# Side-chain substitutions in a nanobody against a clostridial bAvd-like protein

The target was a bAvd-like domain-containing protein from an unclassified Clostridium.

Target sequence: MSEIKKELTLIPKSEKYIQYMLEIIMKLPRTEKFSIGNEYKQSMYKMLENILMLSKVIDSEKINYINMIDAQLNVQRILLRIMYKNKWIDEKKFNYVIELIYELGKIIGGLLKYYGKNNKKSV

Starting nanobody, numbered sequentially along the chain: QLQLVETGGGLVKPGGSLRLSCVVSGFTFENYADAWVRQAPGKELEWVSSIISGYGTTYYEDSVKGRFTISTDNAKNTLYLQMSSLKPEDTAVYYCARIDIDYDEDLDFHWGQGTQVTVSS

All complexes described here were computed models, and every binding outcome was a prediction drawn from them rather than a measurement.

## 1. Variant Y59→V

The CDR2 substitution Y59→V sent computed binding sharply down, and the starting design remained the running best. The tyrosine had rested against target E7, L8 and S55, whereas the valine variant could not be placed reliably on the target. A short, branched side chain probably could not span these helical residues as the ring had.

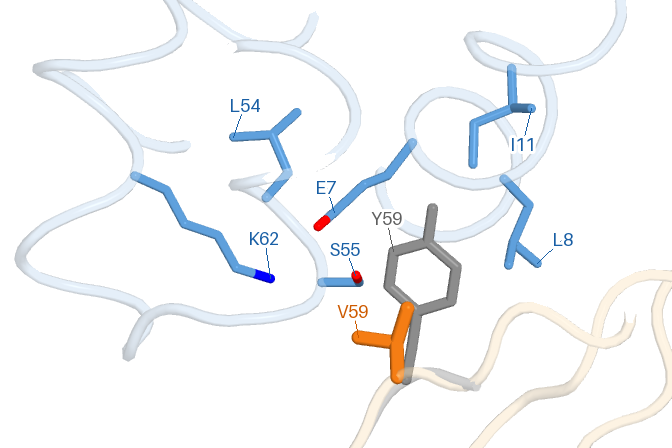
Y59→V overlaid on the earlier pose, with the old side chain in gray, the new one in orange and target residues, including E7, L8 and S55, in blue. The close-ups each come from a single predicted structure, whose polar contacts are dashed; a bond that most other predictions lack is treated as absent in the text.

## 2. Variant D104→Y/D106→E

In CDR3, D104→Y/D106→E had a strongly negative predicted effect and was discarded. Binder D104 had formed a salt bridge with target K13, and binder D106 a backbone hydrogen bond with target K5. The variant gave no dependable complex. Losing the charge pair was a plausible cause, although its effect could not be separated from that of lengthening residue 106.

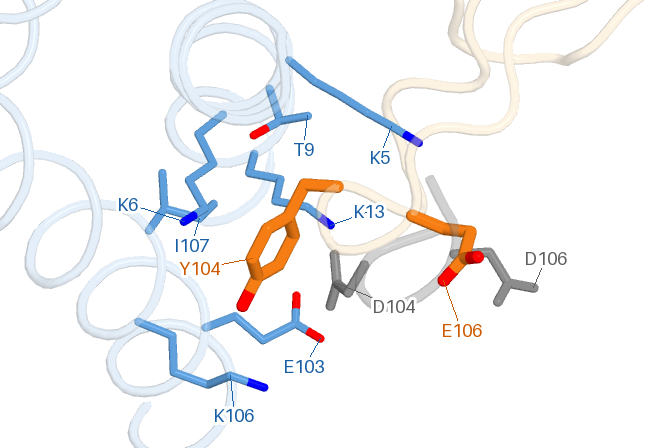
D104→Y/D106→E with nearby target residues, including K5, T9 and K13.

## 3. Variant G54→D

With G54→D in CDR2, computed binding went up, and the variant became the running best. Neither glycine nor aspartate made a lasting contact with the target, so the contacts did not explain the gain. Replacing glycine restricts backbone freedom, which may have steadied the loop.

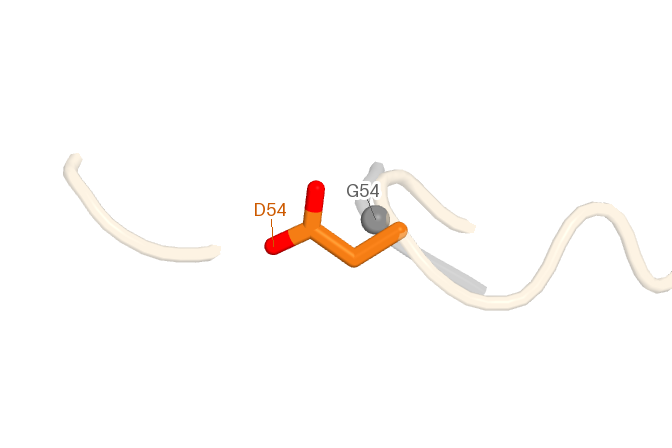
G54→D, with no target residue close enough to be drawn.

## 4. Variant I101→A

The predicted effect of I101→A in CDR3 was large and negative, so isoleucine stayed. Its side chain had lain against target T9 and P12, and with alanine the binding arrangement became uncertain. A lone methyl group presumably covered too little of this helical surface.

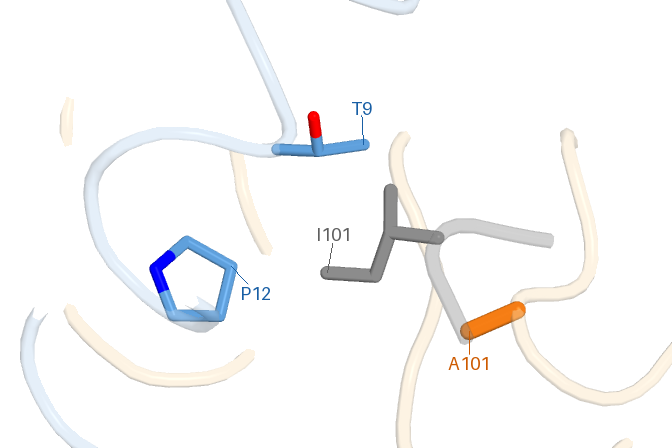
I101→A overlaid on the earlier pose beside target T9 and P12.

## 5. Variant I52→L/I101→L

I52→L/I101→L raised computed binding, and both leucines were carried forward. In CDR2, binder residue 52 kept its contact with target L8 and now also reached target I11. In CDR3, residue 101 still met target T9 but no longer P12. Leucine preserves hydrophobic bulk while moving the branch point outward, which may have suited the nonpolar L8 and I11 patch, but neither substitution was tested alone.

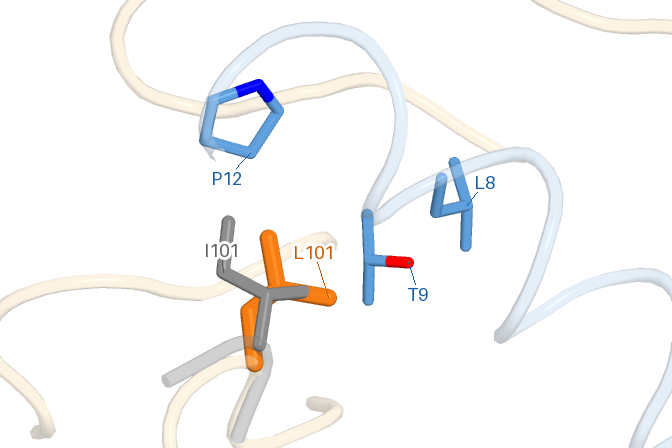
I101→L with target L8, T9 and P12.

## 6. Variant Y59→N

Y59→N in CDR2 brought computed binding far below that of the running best and was dropped. The tyrosine had been touching target L8 and S55, and no trustworthy placement emerged with asparagine. A small amide can form hydrogen bonds, but it probably offered too little nonpolar surface to replace a ring beside leucine.

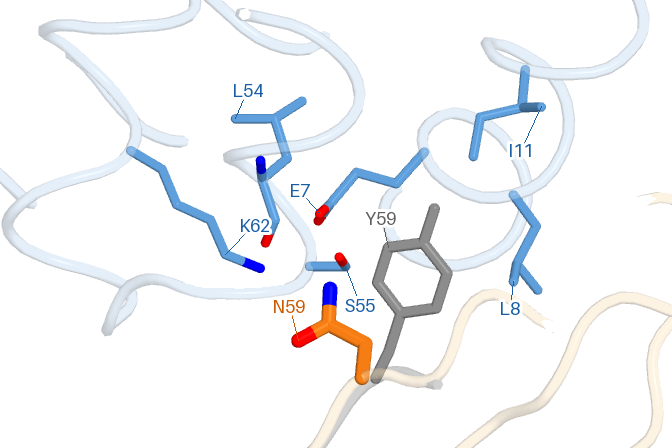
Y59→N superimposed on the earlier pose, near target E7, L8, L54 and S55.

## 7. Variant T57→D/I99→Q

For T57→D/I99→Q, the predicted effect was strongly negative, and neither substitution was kept. Binder T57 in CDR2 had leaned on target I11, and binder I99 in CDR3 on target K5. The variant's position on the target was unresolved. A charge beside isoleucine could have been costly to desolvate, and glutamine may have fitted less well against the hydrocarbon part of the lysine. Either could have accounted for the loss.

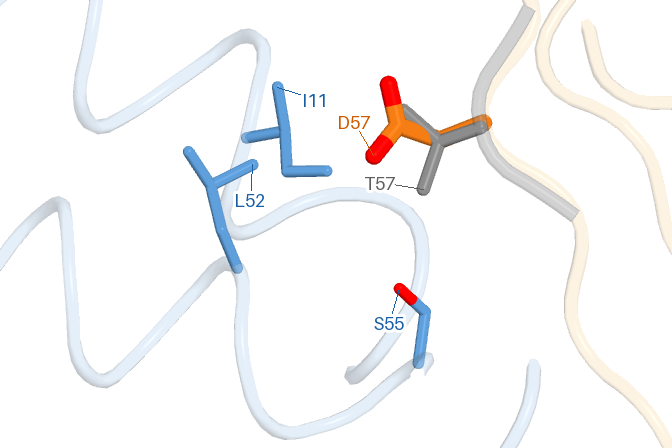
T57→D with target I11, L52 and S55.

## 8. Variant L52→F/Y55→R/Y59→P/Y103→R

Under L52→F/Y55→R/Y59→P/Y103→R, computed binding fell steeply, leaving the running best unchanged. In CDR2, L52 had contacted target L8 and I11, and Y59 target L8 and S55. Binder Y55 had covered target I11, P12 and E15 and hydrogen-bonded to the glutamate. In CDR3, Y103 had made a backbone hydrogen bond with target K5.

No reliable complex was obtained. Removing both CDR2 tyrosines, one in favor of a backbone-constraining proline, probably disrupted much of the binding surface, though no single substitution could be blamed.

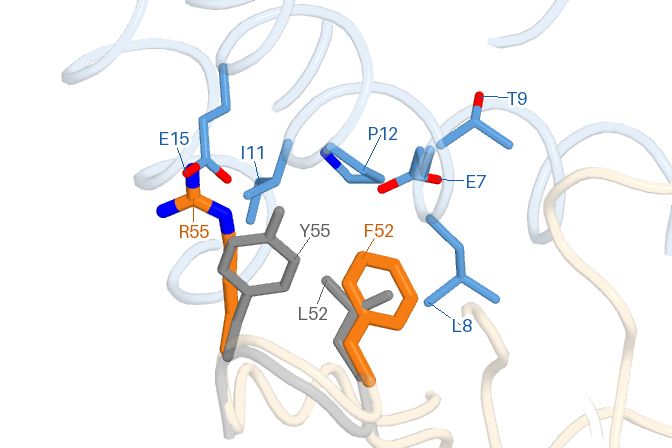
L52→F/Y55→R overlaid on the earlier pose, with target residues including L8, I11, P12 and E15.

## 9. Variant Y59→T

Y59→T had a negative predicted effect and was not retained. Threonine still touched target S55 but did not reach target L8, which also lost its contact with binder A33 in CDR1. This supported the inference that position 59 needed the reach of a large side chain. The penalty was milder than with valine or asparagine, for reasons the contacts left unclear.

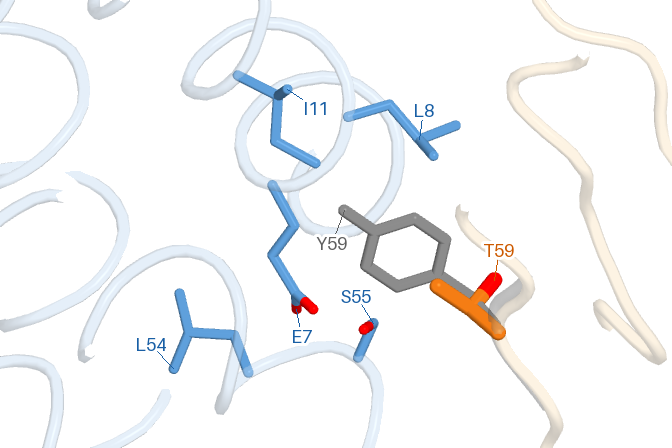
Y59→T among target E7, L8, I11, L54 and S55.

## 10. Variant D106→Q

After D106→Q in CDR3, computed binding went down by a wide margin, so aspartate was kept. Binder D106 had no persistent target contact in the running best, nor did the glutamine in the variant, yet the nanobody shifted on the target. Direct contacts therefore offered no explanation. The aspartate may have helped shape the loop or contributed a favorable charge.

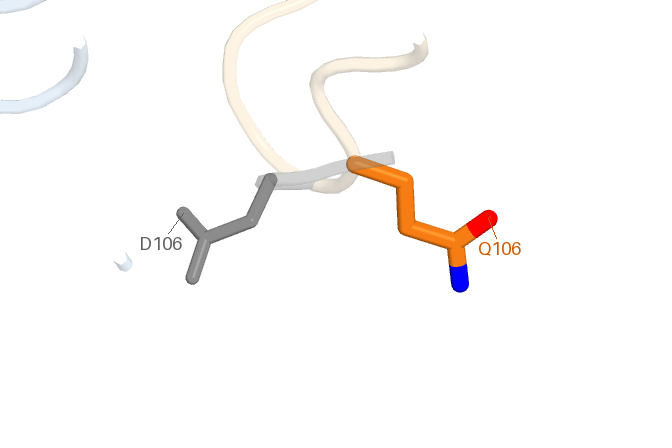
D106→Q with the earlier binder laid onto the new pose and no target residue near enough to be drawn.

## 11. Variant Y55→I/Y103→W

Pairing the CDR2 and CDR3 substitutions Y55→I/Y103→W produced a large negative predicted effect, and both were set aside. The variant had no well-defined placement. Isoleucine could not reproduce the hydrogen bond from binder Y55 to target E15, and it lacked the flat ring that had covered target I11 and P12. Because residue 103 had bonded to target K5 through backbone, position 55 seemed the likelier cause, although the pair did not isolate it.

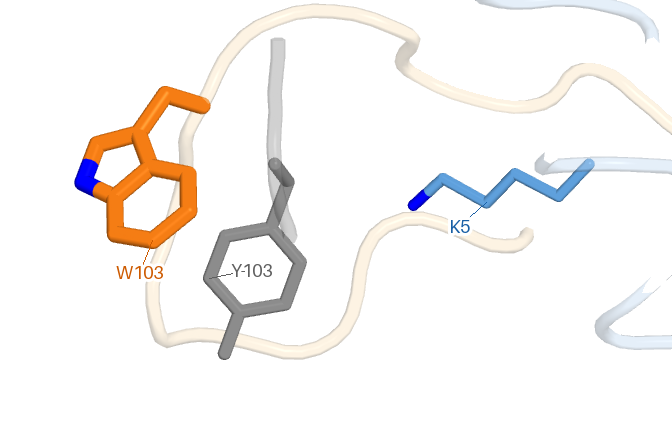
Y103→W superimposed on the earlier pose beside target K5.

## 12. Variant T57→I

T57→I in CDR2 moved computed binding up and entered the running best. Threonine had contacted target I11, and isoleucine kept that contact while adding one with the target's L52. Exchanging a hydroxyl for a larger hydrocarbon group preserved the branched shape and probably made a better match to these aliphatic neighbors. The earlier loss with aspartate here, though part of a pair, was consistent with that reading.

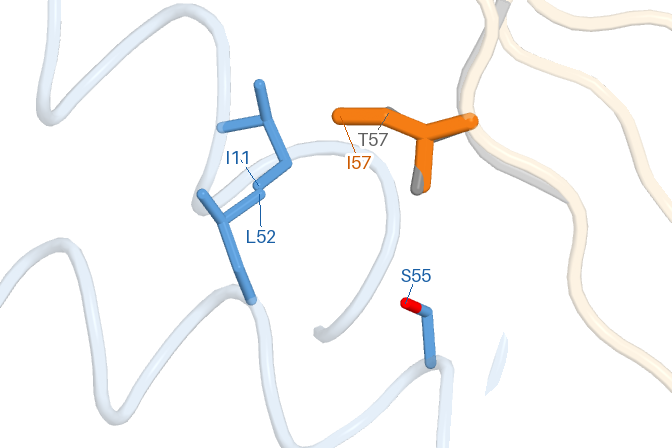
T57→I with target I11, L52 and S55.

## 13. Variant T58→A/Y103→D/L107→D/F109→W

The predicted effect of T58→A/Y103→D/L107→D/F109→W was positive, and all four substitutions passed into the running best. In CDR3, F109 had contacted target M1, whereas the larger tryptophan reached both M1 and I4. Binder residue 103 kept its backbone hydrogen bond with target K5, and residue 107 had no stable target contact in either form. In CDR2, residue 58 only grazed target S55 before and after, while neighboring binder Y59 gained a contact with target L54.

Broader hydrophobic packing was one possible source of the gain, and added negative charge facing a lysine-rich target helix was another. The individual contributions remained unresolved.

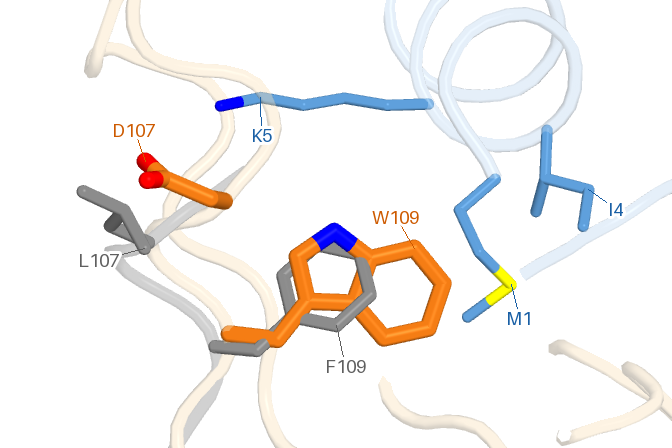
L107→D/F109→W with target M1, I4 and K5.

## 14. Variant Y55→P/Y59→R/D100→S/D106→R

Y55→P/Y59→R/D100→S/D106→R drove computed binding far down and was rejected. It removed the CDR2 rings that had covered target I11, P12 and E15 (from Y55) and target L8, L54 and S55 (from Y59). In CDR3, D100 had made a backbone hydrogen bond with target K5, and D106 had brushed target S2 and K5. The models settled on no credible arrangement. Lost aromatic packing and a more positive charge near the target's lysines could both have contributed.

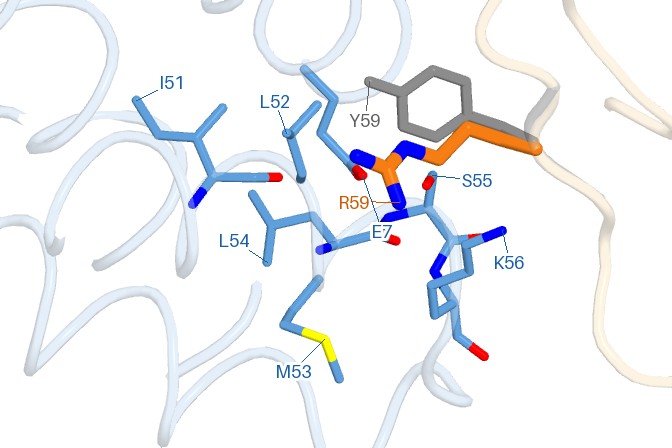
Y59→R overlaid on the earlier pose, with target residues including E7, L54, S55 and K56.

## 15. Variant Y55→N

With Y55→N alone, computed binding went down, and the CDR2 tyrosine was retained. Asparagine only skimmed target I11, losing the packing against target P12 and E15 and the hydrogen bond to E15. Like charges also came close together, with binder D54 near target E15 and binder D104 near target E103. Tyrosine apparently suited this site because it combined a broad ring with a hydroxyl able to reach the glutamate.

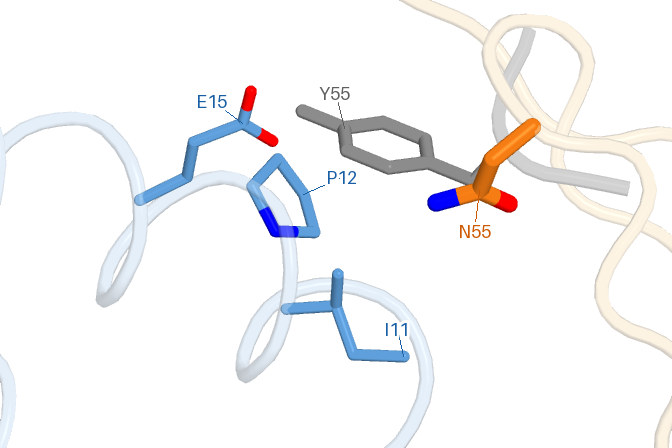
Y55→N with target I11, P12 and E15.

## 16. Variant Y59→V

Y59→V, now made in the current running best, again had a strongly negative predicted effect and was discarded. By this stage the tyrosine lay against target L8, L54 and S55, and valine once more left the complex poorly defined. The gains accumulated elsewhere had evidently not made this ring dispensable.

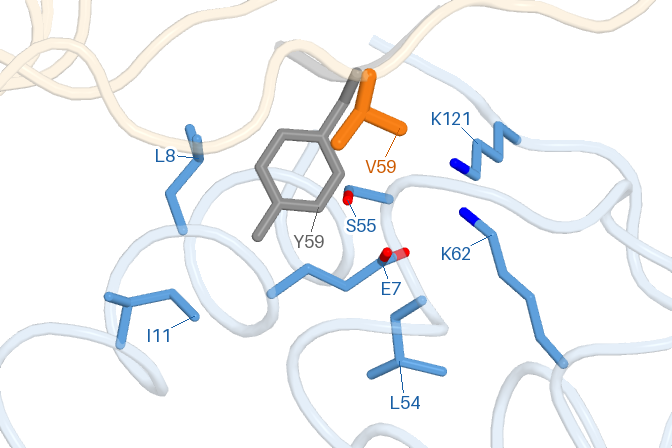
Y59→V superimposed on the earlier pose, near target L8, L54 and S55.

## 17. Variant A33→I/L52→M

The CDR1 and CDR2 pair A33→I/L52→M lowered computed binding greatly and was not carried forward. Binder residue 33 still touched target L8, but residue 52 moved from target L8 and I11 to I11 and P12. Elsewhere, binder W109 lost target I4, while binder D108 gained packing and a salt bridge with target K5. The bulkier residue 33 may have crowded the space around L8, or the flexible methionine may have filled it less well. The new salt bridge did not make up the difference.

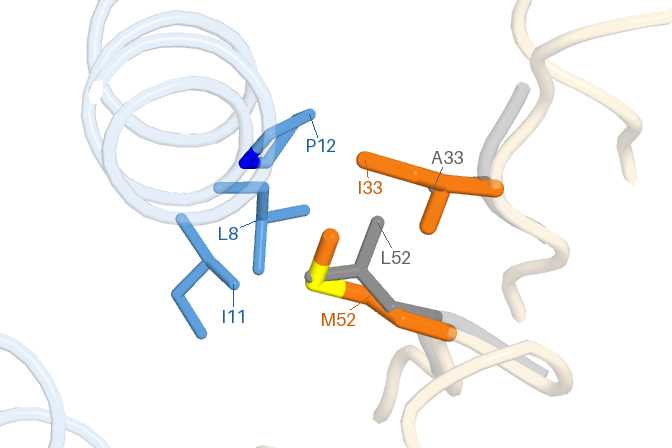
A33→I/L52→M with target L8, I11 and P12.

## 18. Variant D103→N

D103→N in CDR3 left computed binding essentially unchanged, and the running best kept its aspartate. The backbone hydrogen bond with target K5 survived, suggesting that a charge at position 103 mattered little. Binder D108 gained packing and a salt bridge with target K5, while binder W109 lost target I4. The same exchange had appeared in the preceding variant, so it was unlikely to explain that large loss by itself.

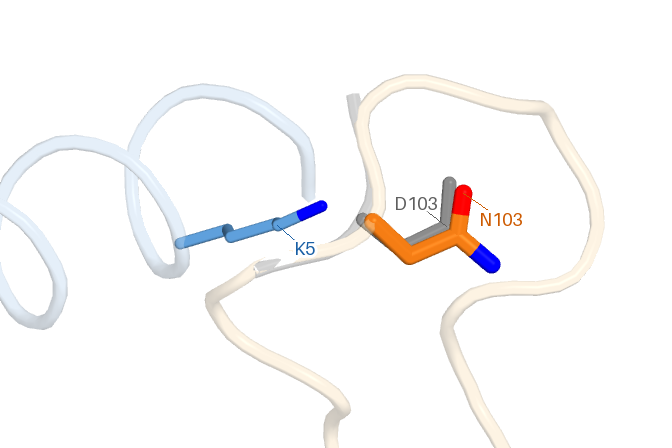
D103→N beside target K5.

## The final design and the target's preferences

The best design overall was variant 13, which carried I52→L/G54→D/T57→I/T58→A/I101→L/Y103→D/L107→D/F109→W. Its computed binding was far above that of the starting nanobody, and its interface was modeled with confidence.

Final sequence: QLQLVETGGGLVKPGGSLRLSCVVSGFTFENYADAWVRQAPGKELEWVSSILSDYGIAYYEDSVKGRFTISTDNAKNTLYLQMSSLKPEDTAVYYCARIDLDDDEDDDWHWGQGTQVTVSS

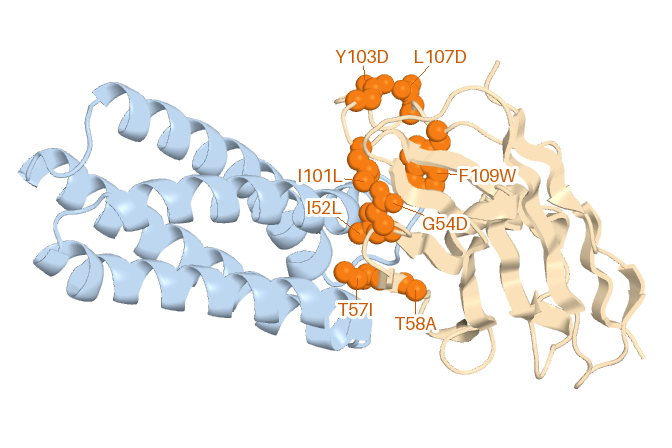
The whole final complex, with the target in pale blue, the binder in pale orange and the side chains that differ from the start as orange spheres.

The predictions favored a binder that surrounded target L8 and I11 with closely fitting, largely nonpolar side chains. Binder A33, S50, L52 and Y59 met L8, while binder L52, Y55 and I57 met I11. The best-supported preferences were tyrosine at 59, which also reached target L54 and S55, tyrosine at 55, which hydrogen-bonded to target E15, and a hydrophobic isoleucine at 57. Framework contacts went untested: binder L45 and W47 lay against target I4, K121 and V123, and binder D62 and K65 met target V57 to D59.

In CDR3, the favored design held target K5 through I99 and backbone hydrogen bonds from D100, D103 and E105, with aspartate or asparagine serving about equally at 103. Tryptophan at 109 covered target M1 and I4, although, like leucine at 52, it was favored only in combination. The predictions also preferred a bulky aliphatic residue at 101 and aspartate at 54 and 106, even though none was a steady contact in the final model.

The models argued against replacing either CDR2 tyrosine, shrinking residue 101 or exchanging D106. Less specifically, they disfavored making binder positions 57 and 99 more polar together, and enlarging residue 33 alongside methionine at 52.